# Nanobody variants against a cyanobacterial ferredoxin

The nanobody covers a surface of strands and neighbouring loops on a ferredoxin from Cyanobacteriota. Aromatic and aliphatic side chains lie there alongside polar and positively charged ones.

Target sequence: MPPSPDDLRSVADPRPTTLATESTHWVHVCQGKSCRKLGAAQVLAAFQAQPHCPVPIVPGSCLGQCGNGPMVVVLPEKTWYCRVSPAEVPAIVDRHLHQGQPIPAMLYPKFHPPCPH

Starting nanobody: EVQLVESGGGLVQPGGSLRLSCAASGFTFEKYIMSWVRQAPGKGLEWVATIYDDGKQTDYVDSVQGRFTISRDNAKKSLYLQMNSLRAEDTAVYYCARLTISTEEDGEDSFKRGQGTLVTVSS

Here is the predicted structure of the unmutated complex.
């Protein structure tokens, strides 16, 4: 039996509005025109090919950063990866999505600058 | 208040067709990219299809490419999913979803969906 929407909110969540689902985890894979020219379609396909991916992999619009694409953002923590290749996708899935460990070498430095000192 | 109400699910045999609808209210529908996501029994959420705010660009998960068609009617604030050549593995609760990412440093991101509509594909 597929779970009902109420089953998906197994934490005690009073009947507020449909807005109560804002904590859902997902991965945004940019499919804007510039990112597609840089290989974003192949990046999306690589995510789709991963077995047992624990979160939805959702294509989306350009976020203004496609000059550094293909862009991938992990939500809700808002971890940005830039210049992602299909070969790097298994590492994102295994390390970040399954193990909770972002990959520092792949982080977009504009939004994840190195810690001073 | 954002509301998304899905309808059109039901029981259908393999090879059959269904058309899902989603009525949106509480936001400027035509400015948002909209998606269908689904959850099969015992599984996590799976993205199915996305249609962009211009109503022309679309993306699909590979397993439904060529069988499903996402569309929108901005005047009616409605999202649709035409599902053809249905298979047992398409059995799931289907959700209409609005996913947004703020580009502001401290802005909020959101994943909004309705209560879902059940599609069962069974012989």
């Amino acid at each position: 039996m597929p779970p009902s929407p109420d089953d998906l909110r197994s934490v005690a969540d009073p009947r507020p509005t449909t807005l109560a689902t804002e904590s859902t985890h997902w991965v945004h894979v940019c499919q804007g025109k510039s990112c597609r020219k840089l290989g974003a379609a192949q990046v999306l396909a690589a995510f789709q090919a991963q077995p047992h991916c624990p979160v939805p992999i959702v294509p989306g619009s350009c976020l203004g950063q496609c000059g550094n694409g293909p862009m991938v953002v992990v939500l809700p923590e808002k971890t940005w990866y830039c210049r992602v290749s299909p070969a790097e996708v298994p590492a994102i899935v295994d390390r970040h999505l399954h193990q909770g460990q972002p990959i520092p070498a792949m982080l977009y430095p504009k939004f994840h600058p190195p810690c001073p000192h | 208040e954002v509301q998304l109400v899905e309808s059109g699910g039901g029981l259908v045999q393999p090879g059959g067709s269904l058309r899902l609808s989603c009525a949106a209210s509480g936001f400027t529908f035509e400015k948002y990219i909209m998606s269908w996501v689904r959850q099969a029994p015992g599984k996590g959420l799976e993205w199915v299809a996305t249609i962009y705010d211009d109503g022309k660009q679309t993306d699909y998960v590979d397993s439904v490419q060529g069988r499903f068609t996402i569309s929108r009617d901005n005047a009616k604030k409605s999202l649709y999913l035409q599902m053809n050549s249905l298979r047992a593995e398409d059995t799931a609760v289907y959700y209409c979803a609005r996913l947004t990412i703020s580009t502001e440093e401290d802005g909020e991101d959101s994943f909004k969906r309705g209560q879902g509509t059940l599609v069962t594909v069974s012989s």

The structures and all effects on binding come from computer prediction, not measurement. Residues are numbered sequentially along each chain, without an antibody numbering scheme. Each variant is made from, and compared with, the parent sequence, meaning the best design so far.

## Serine 110 to alanine

Ser110, in the binder's CDR3 loop, only grazes target Trp26. Alanine removes its hydroxyl, and predicted affinity decreases sharply. The variant has no reliable pose, and so faint a contact does not explain the loss. The hydroxyl may help shape the loop.

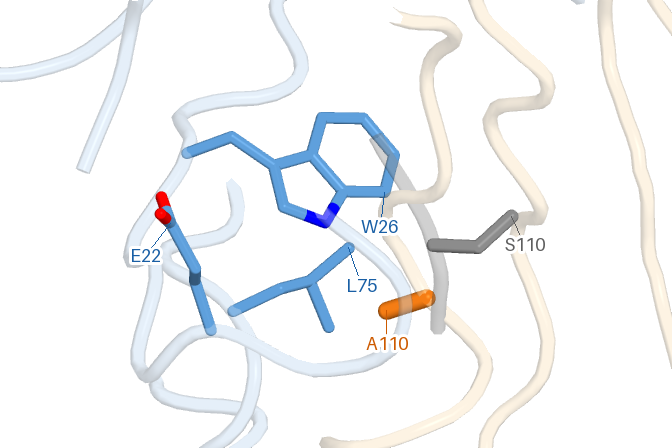
Serine 110 to alanine, with the old side chain in gray, the new one in orange, and target Glu22, Trp26 and Leu75 in blue. Dashes in these pictures mark polar contacts in a single prediction; the text counts only contacts that most of the models share.

## Serine 102 to tryptophan

In CDR3, Ser102 hydrogen-bonds through its backbone to target Lys78. With tryptophan here, the nanobody is predicted to bind far worse and cannot be placed with confidence. A backbone bond needs no particular side chain, but a bulky one could push the loop out of position.

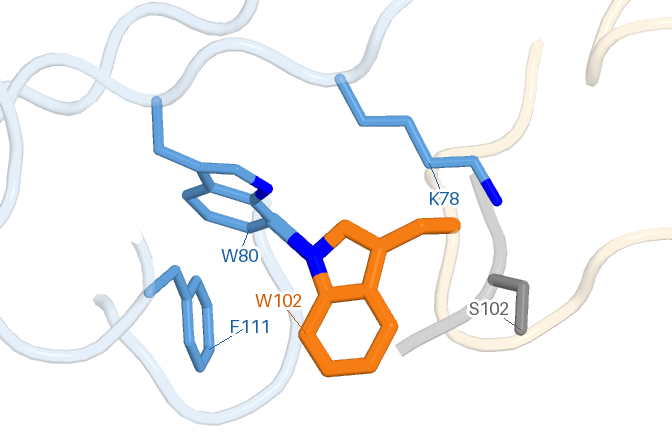
Serine 102 to tryptophan, with target Lys78, Trp80 and Phe111.

## Glutamine 57 to glutamate

This mutation puts a negative charge on CDR2 where Gln57 lightly touches target Arg36. The variant underperforms in silico, and its pose is uncertain. An acid near an arginine looks attractive, so the contacts leave this result unexplained.

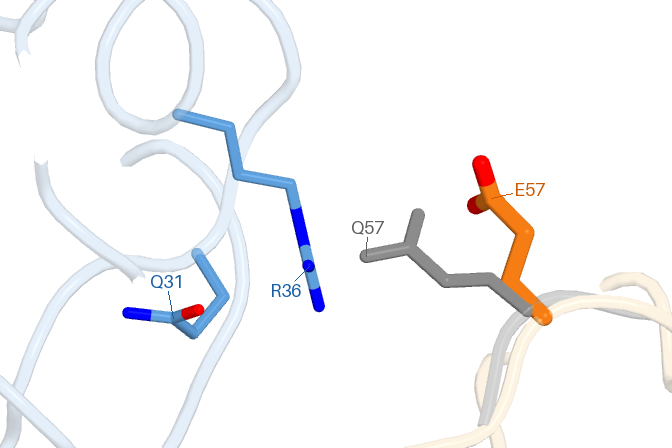
Glutamine 57 to glutamate, overlaid on the parent pose, with target Gln31 and Arg36.

## Aspartate 59 to glycine

Asp59 of CDR2 rests against target Pro59. Removing its side chain is predicted to impair binding severely. No dependable pose emerges, but glycine plausibly gives up the contact while loosening the binder's backbone.

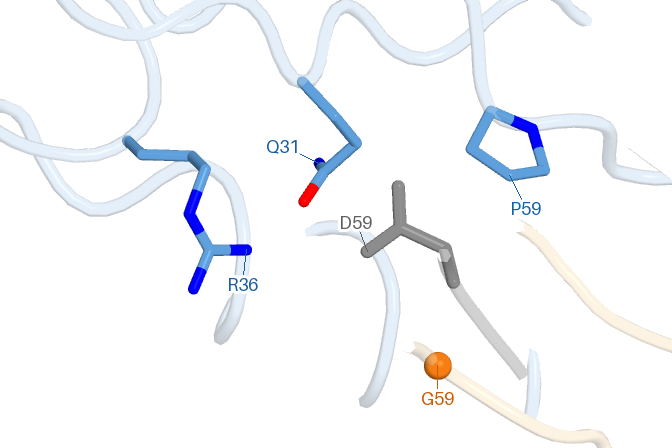
Aspartate 59 to glycine, with target Gln31, Arg36 and Pro59.

## Isoleucine 101 to leucine

Ile101 in CDR3 nestles against target His28, Leu63 and Leu75. Leucine keeps the size and moves the branch point. Predicted affinity decreases, and the new contacts cannot be assigned. This patch may select for shape as well as hydrophobicity.

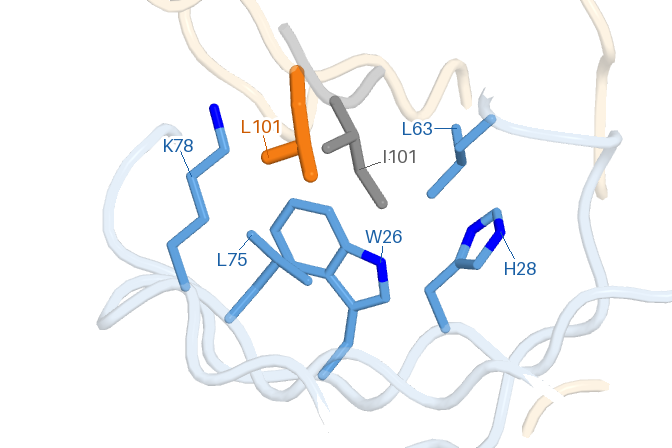
Isoleucine 101 to leucine, overlaid on the parent pose, with target His28, Leu63 and Leu75.

## Threonine 100 to aspartate

Thr100 of CDR3 makes marginal contact with target Trp26. The aspartate variant is predicted to bind worse, with no trustworthy pose. One possible cause is the loss of threonine's branched side chain, which restricts backbone motion.

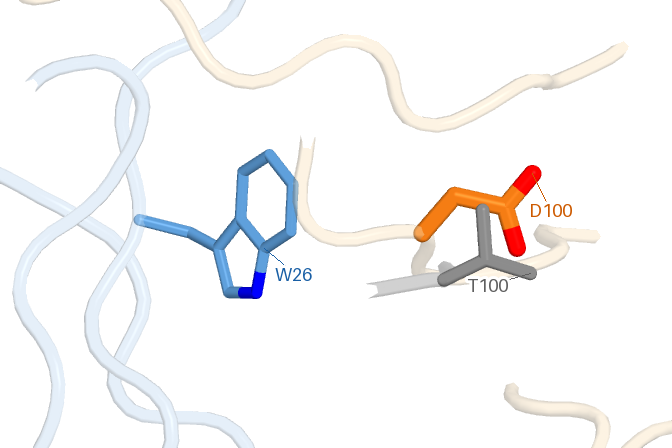
Threonine 100 to aspartate, overlaid on the parent pose, with target Trp26.

## Leucine 99 to tryptophan

Leu99 in CDR3 lies against target Trp26 and Val58. Tryptophan offers them a larger hydrophobic surface. It underperforms by a wide margin in silico and leaves the pose unresolved, perhaps because its fused rings exceed the available space.

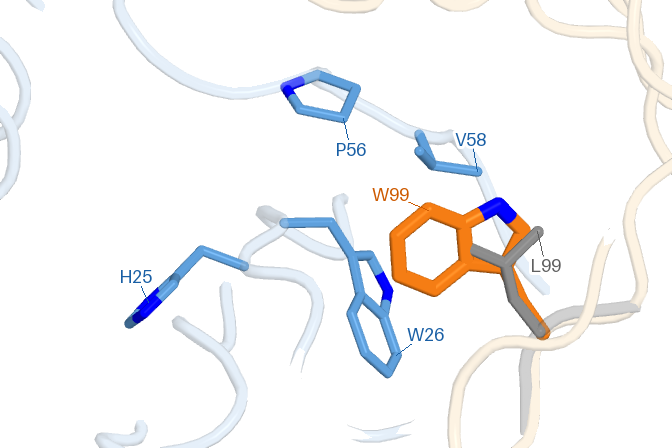
Leucine 99 to tryptophan, overlaid on the parent pose, with target His25, Trp26, Pro56 and Val58.

## Threonine 100 to glycine

Glycine removes the side chain with which binder Thr100 brushes target Trp26. The mutation is predicted to impair binding, and the placement is unreliable. Since aspartate also loses ground, threonine may matter chiefly for the conformation of CDR3.

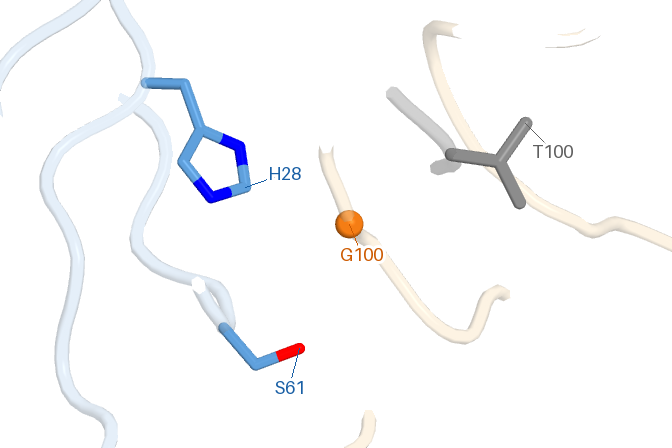
Threonine 100 to glycine, with target His28 and Ser61.

## Serine 102 to glutamine

A longer polar side chain replaces binder Ser102, whose backbone bonds to target Lys78. Predicted affinity decreases, with no clear pose to inspect. Glutamine costs less than tryptophan, consistent with a preference for small residues here.

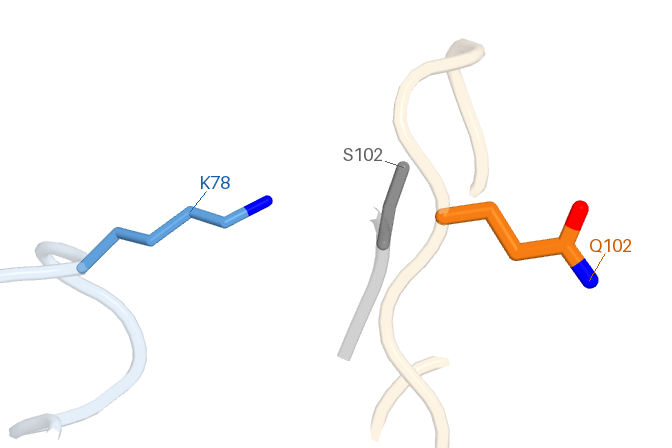
Serine 102 to glutamine, overlaid on the parent pose, with target Lys78.

## Aspartate 59 to phenylalanine

Binder Asp59 contacts target Pro59, and aromatic rings often stack well on proline. The phenylalanine variant is predicted to bind worse, and its pose is in doubt. Taken with glycine, this suggests that aspartate's charge or compact shape is useful.

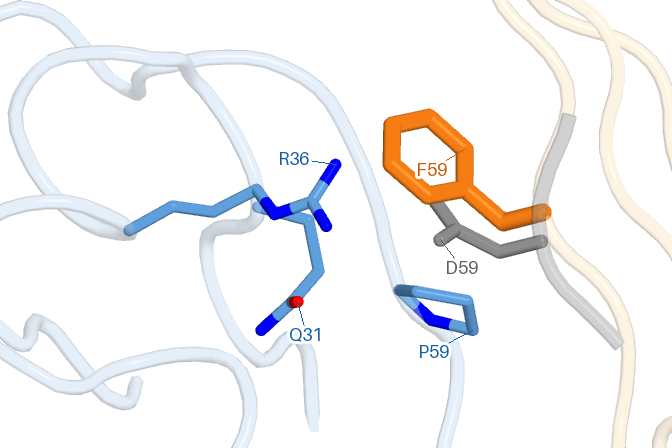
Aspartate 59 to phenylalanine, with target Gln31, Arg36 and Pro59.

## Leucine 99 to proline

Proline replaces the binder leucine that meets target Trp26 and Val58. This variant underperforms in silico and has no convincing placement. Proline reaches less far and lacks a backbone NH, so it may both thin the packing and distort the base of CDR3.

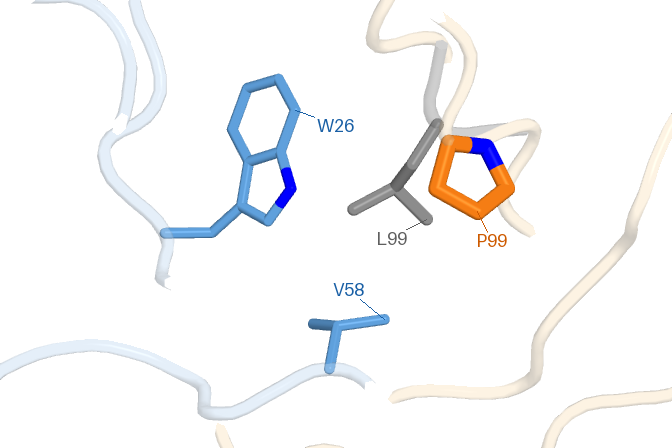
Leucine 99 to proline, overlaid on the parent pose, with target Trp26 and Val58.

## Lysine 112 to isoleucine

Lys112 of CDR3 has no consistent contact with the target. With isoleucine in its place, predicted affinity decreases and the pose becomes uncertain. The contacts offer no explanation, although an indirect effect on the loop is possible.

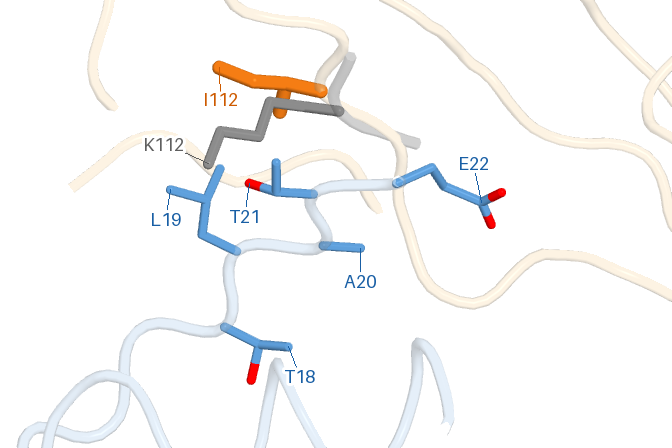
Lysine 112 to isoleucine, with target residues Thr18 through Glu22.

## Serine 35 to tryptophan

Ser35 of CDR1 just reaches target Val58. Tryptophan is predicted to impair binding greatly, and no reliable pose results. There is probably too little room for its rings. The starting nanobody remains the parent sequence.

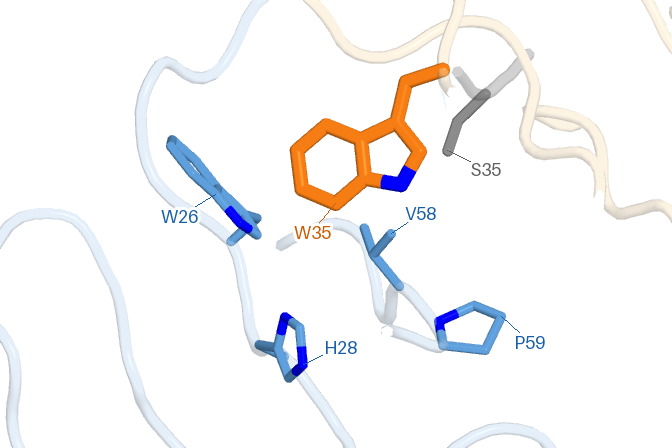
Serine 35 to tryptophan, with target Trp26, His28, Val58 and Pro59.

## Leucine 99 to isoleucine

Binder Leu99, against target Trp26 and Val58, is exchanged for an isomer that branches nearer the backbone. The variant outperforms the parent sequence in silico and is carried forward. Ile99 touches the same residues while the pose shifts, so the gain may reflect how the whole binder sits.

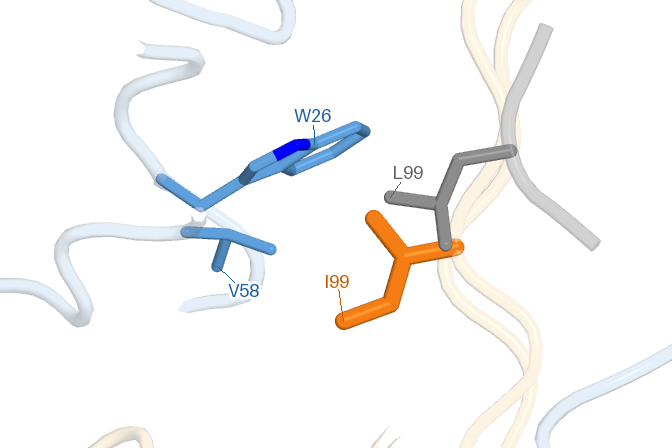
Leucine 99 to isoleucine, with target Trp26 and Val58.

## Phenylalanine 111 to isoleucine

In the new parent sequence, Phe111 of CDR3 leans on target Trp26. Replacing it with isoleucine decreases predicted affinity steeply.

In a shifted pose, Ile111 contacts target Leu19 and Trp26. Binder Ile33 moves from target Ser61 to Gln31, and binder Tyr52 leaves target Gly60 and hydrogen-bonds to Gln31. Binder Thr50 replaces Asp59 against target Pro59. The aromatic ring may therefore help set the orientation of the entire interface.

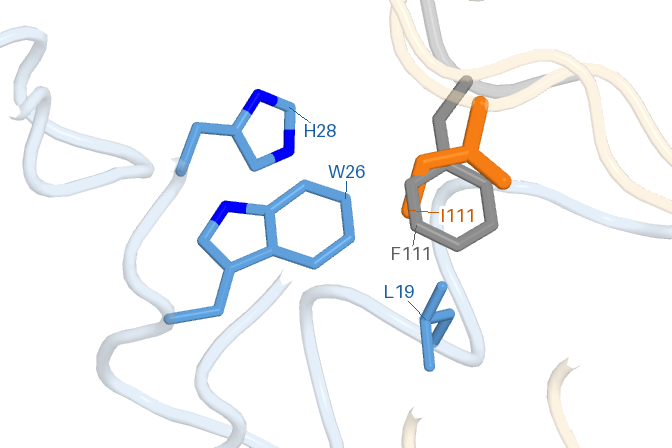
Phenylalanine 111 to isoleucine, with the old binder overlaid on the new pose, beside target Leu19, Trp26 and His28.

## Isoleucine 33 to threonine

Ile33 of CDR1 presses a hydrocarbon side chain against polar target Ser61. Threonine is similarly branched, but smaller and with a hydroxyl. This variant is predicted to bind better and becomes the parent sequence, carrying both Thr33 and Ile99.

The pose shifts, and Thr33 hydrogen-bonds to target Ser61. The likely benefit is that a polar group on the target now has a polar partner to compensate for displaced water.

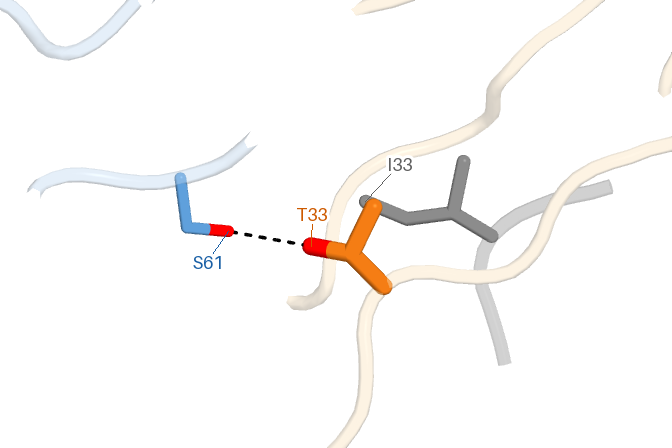
Isoleucine 33 to threonine, with target Ser61.

## Phenylalanine 111 to leucine

Binder Phe111 now lies against target Thr24 and Trp26. Leucine, hydrophobic but without a ring, underperforms in silico. The binder shifts, and Leu111 merely skims target Thr21. Both aliphatic replacements thus point to a need for a flat aromatic surface beside target Trp26.

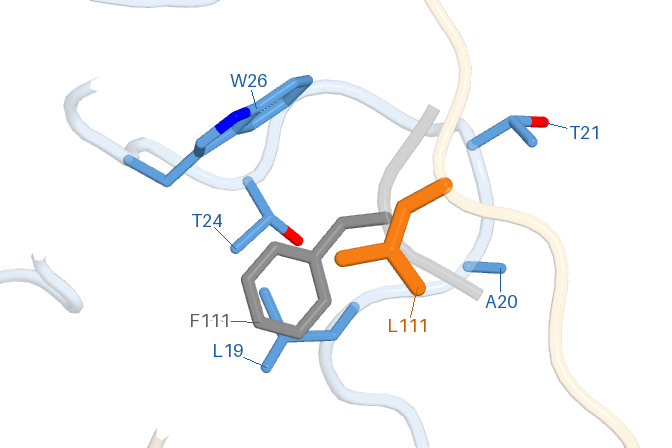
Phenylalanine 111 to leucine, with target Leu19, Ala20, Thr21, Thr24 and Trp26.

## Isoleucine 99 to leucine

Binder Ile99, touching target Trp26 and Val58, returns to leucine, this time with Thr33 present. Predicted affinity increases, and the variant becomes the parent sequence. Leu99 keeps the same partners, so the contacts do not explain the reversal. Leucine may suit the pose adopted with Thr33, whereas isoleucine fits better alongside Ile33.

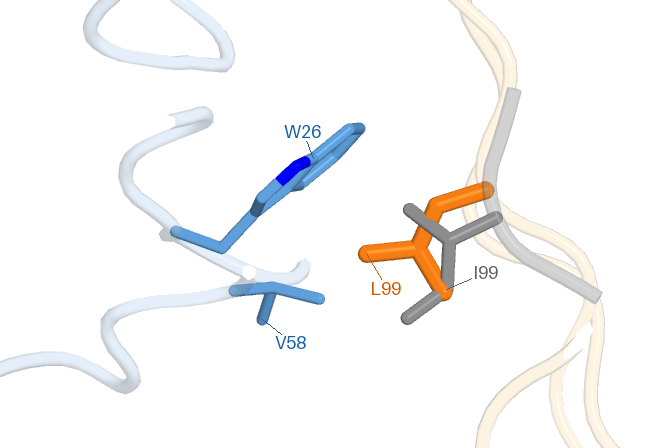
Isoleucine 99 to leucine, with target Trp26 and Val58.

## Leucine 99 to phenylalanine

An aromatic ring replaces binder Leu99 beside target Trp26 and Val58. Predicted affinity is essentially unchanged, so the parent sequence keeps leucine.

Phe99 meets the same residues. Elsewhere, binder Ile101 gains contact with target Val73, while binder Tyr52 and Gln57 lose their packing against target Gln31 and Arg36, respectively. A single ring appears to fit, with gains and losses that may cancel.

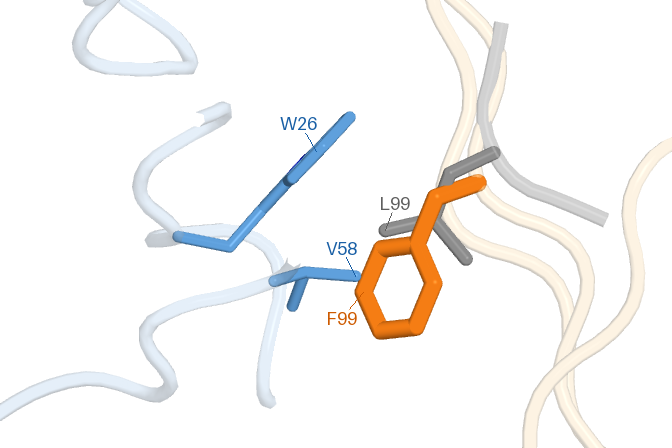
Leucine 99 to phenylalanine, with target Trp26 and Val58.

## The resulting design

The best design overall is: EVQLVESGGGLVQPGGSLRLSCAASGFTFEKYTMSWVRQAPGKGLEWVATIYDDGKQTDYVDSVQGRFTISRDNAKKSLYLQMNSLRAEDTAVYYCARLTISTEEDGEDSFKRGQGTLVTVSS

Its modelled interface is confident, and it is predicted to bind far better than the start. Because position 99 returns to leucine, the whole difference comes from isoleucine 33 to threonine.

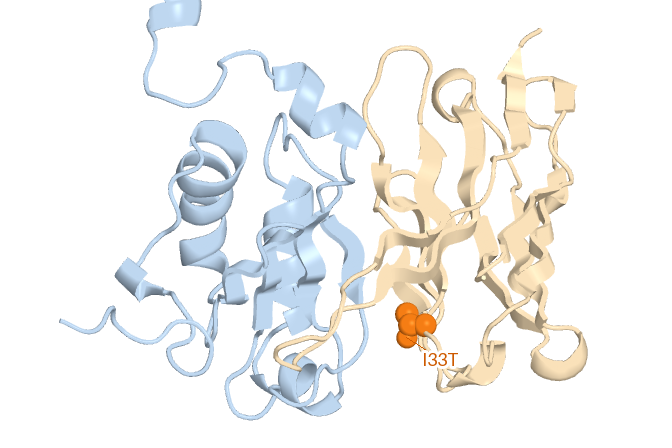
The final complex, with the target in pale blue, the binder in pale orange and the side chain from isoleucine 33 to threonine as orange spheres.

## What this target wants from a binder

The predictions favor a hydrophobic centre with closely matched shapes. Binder Leu99 covers target Trp26 and Val58, binder Ile101 fits target His28, Leu63 and Leu75, and the ring of binder Phe111 meets target Thr24 and Trp26. Position 99 also accepts phenylalanine alongside Thr33, and its preference between leucine and isoleucine depends on position 33. Framework Leu45 and Trp47, untested here, extend the packing over target Pro56, Val58 and Pro59.

Around this centre, they favor polar partners, notably threonine at binder position 33 for target Ser61. In the final model, binder Asp59 and Asp109 form salt bridges with target Arg36 and Lys78, respectively. Binder Gln57 hydrogen-bonds to the backbone of target Gln31, and the small binder Ser102 offers its own backbone to target Lys78. Binder Tyr52 rests on target Gln31, Gly60 and Ser61, and binder Thr103 on target Leu63 and Trp80.

On the binder, the predictions argue against tryptophan at 35, 99 or 102, proline at 99, leucine at 101 and aliphatic replacements for Phe111. They also favor keeping Gln57 and Asp59, along with Thr100, Ser110 and Lys112, which appear to matter despite little direct contact with the target.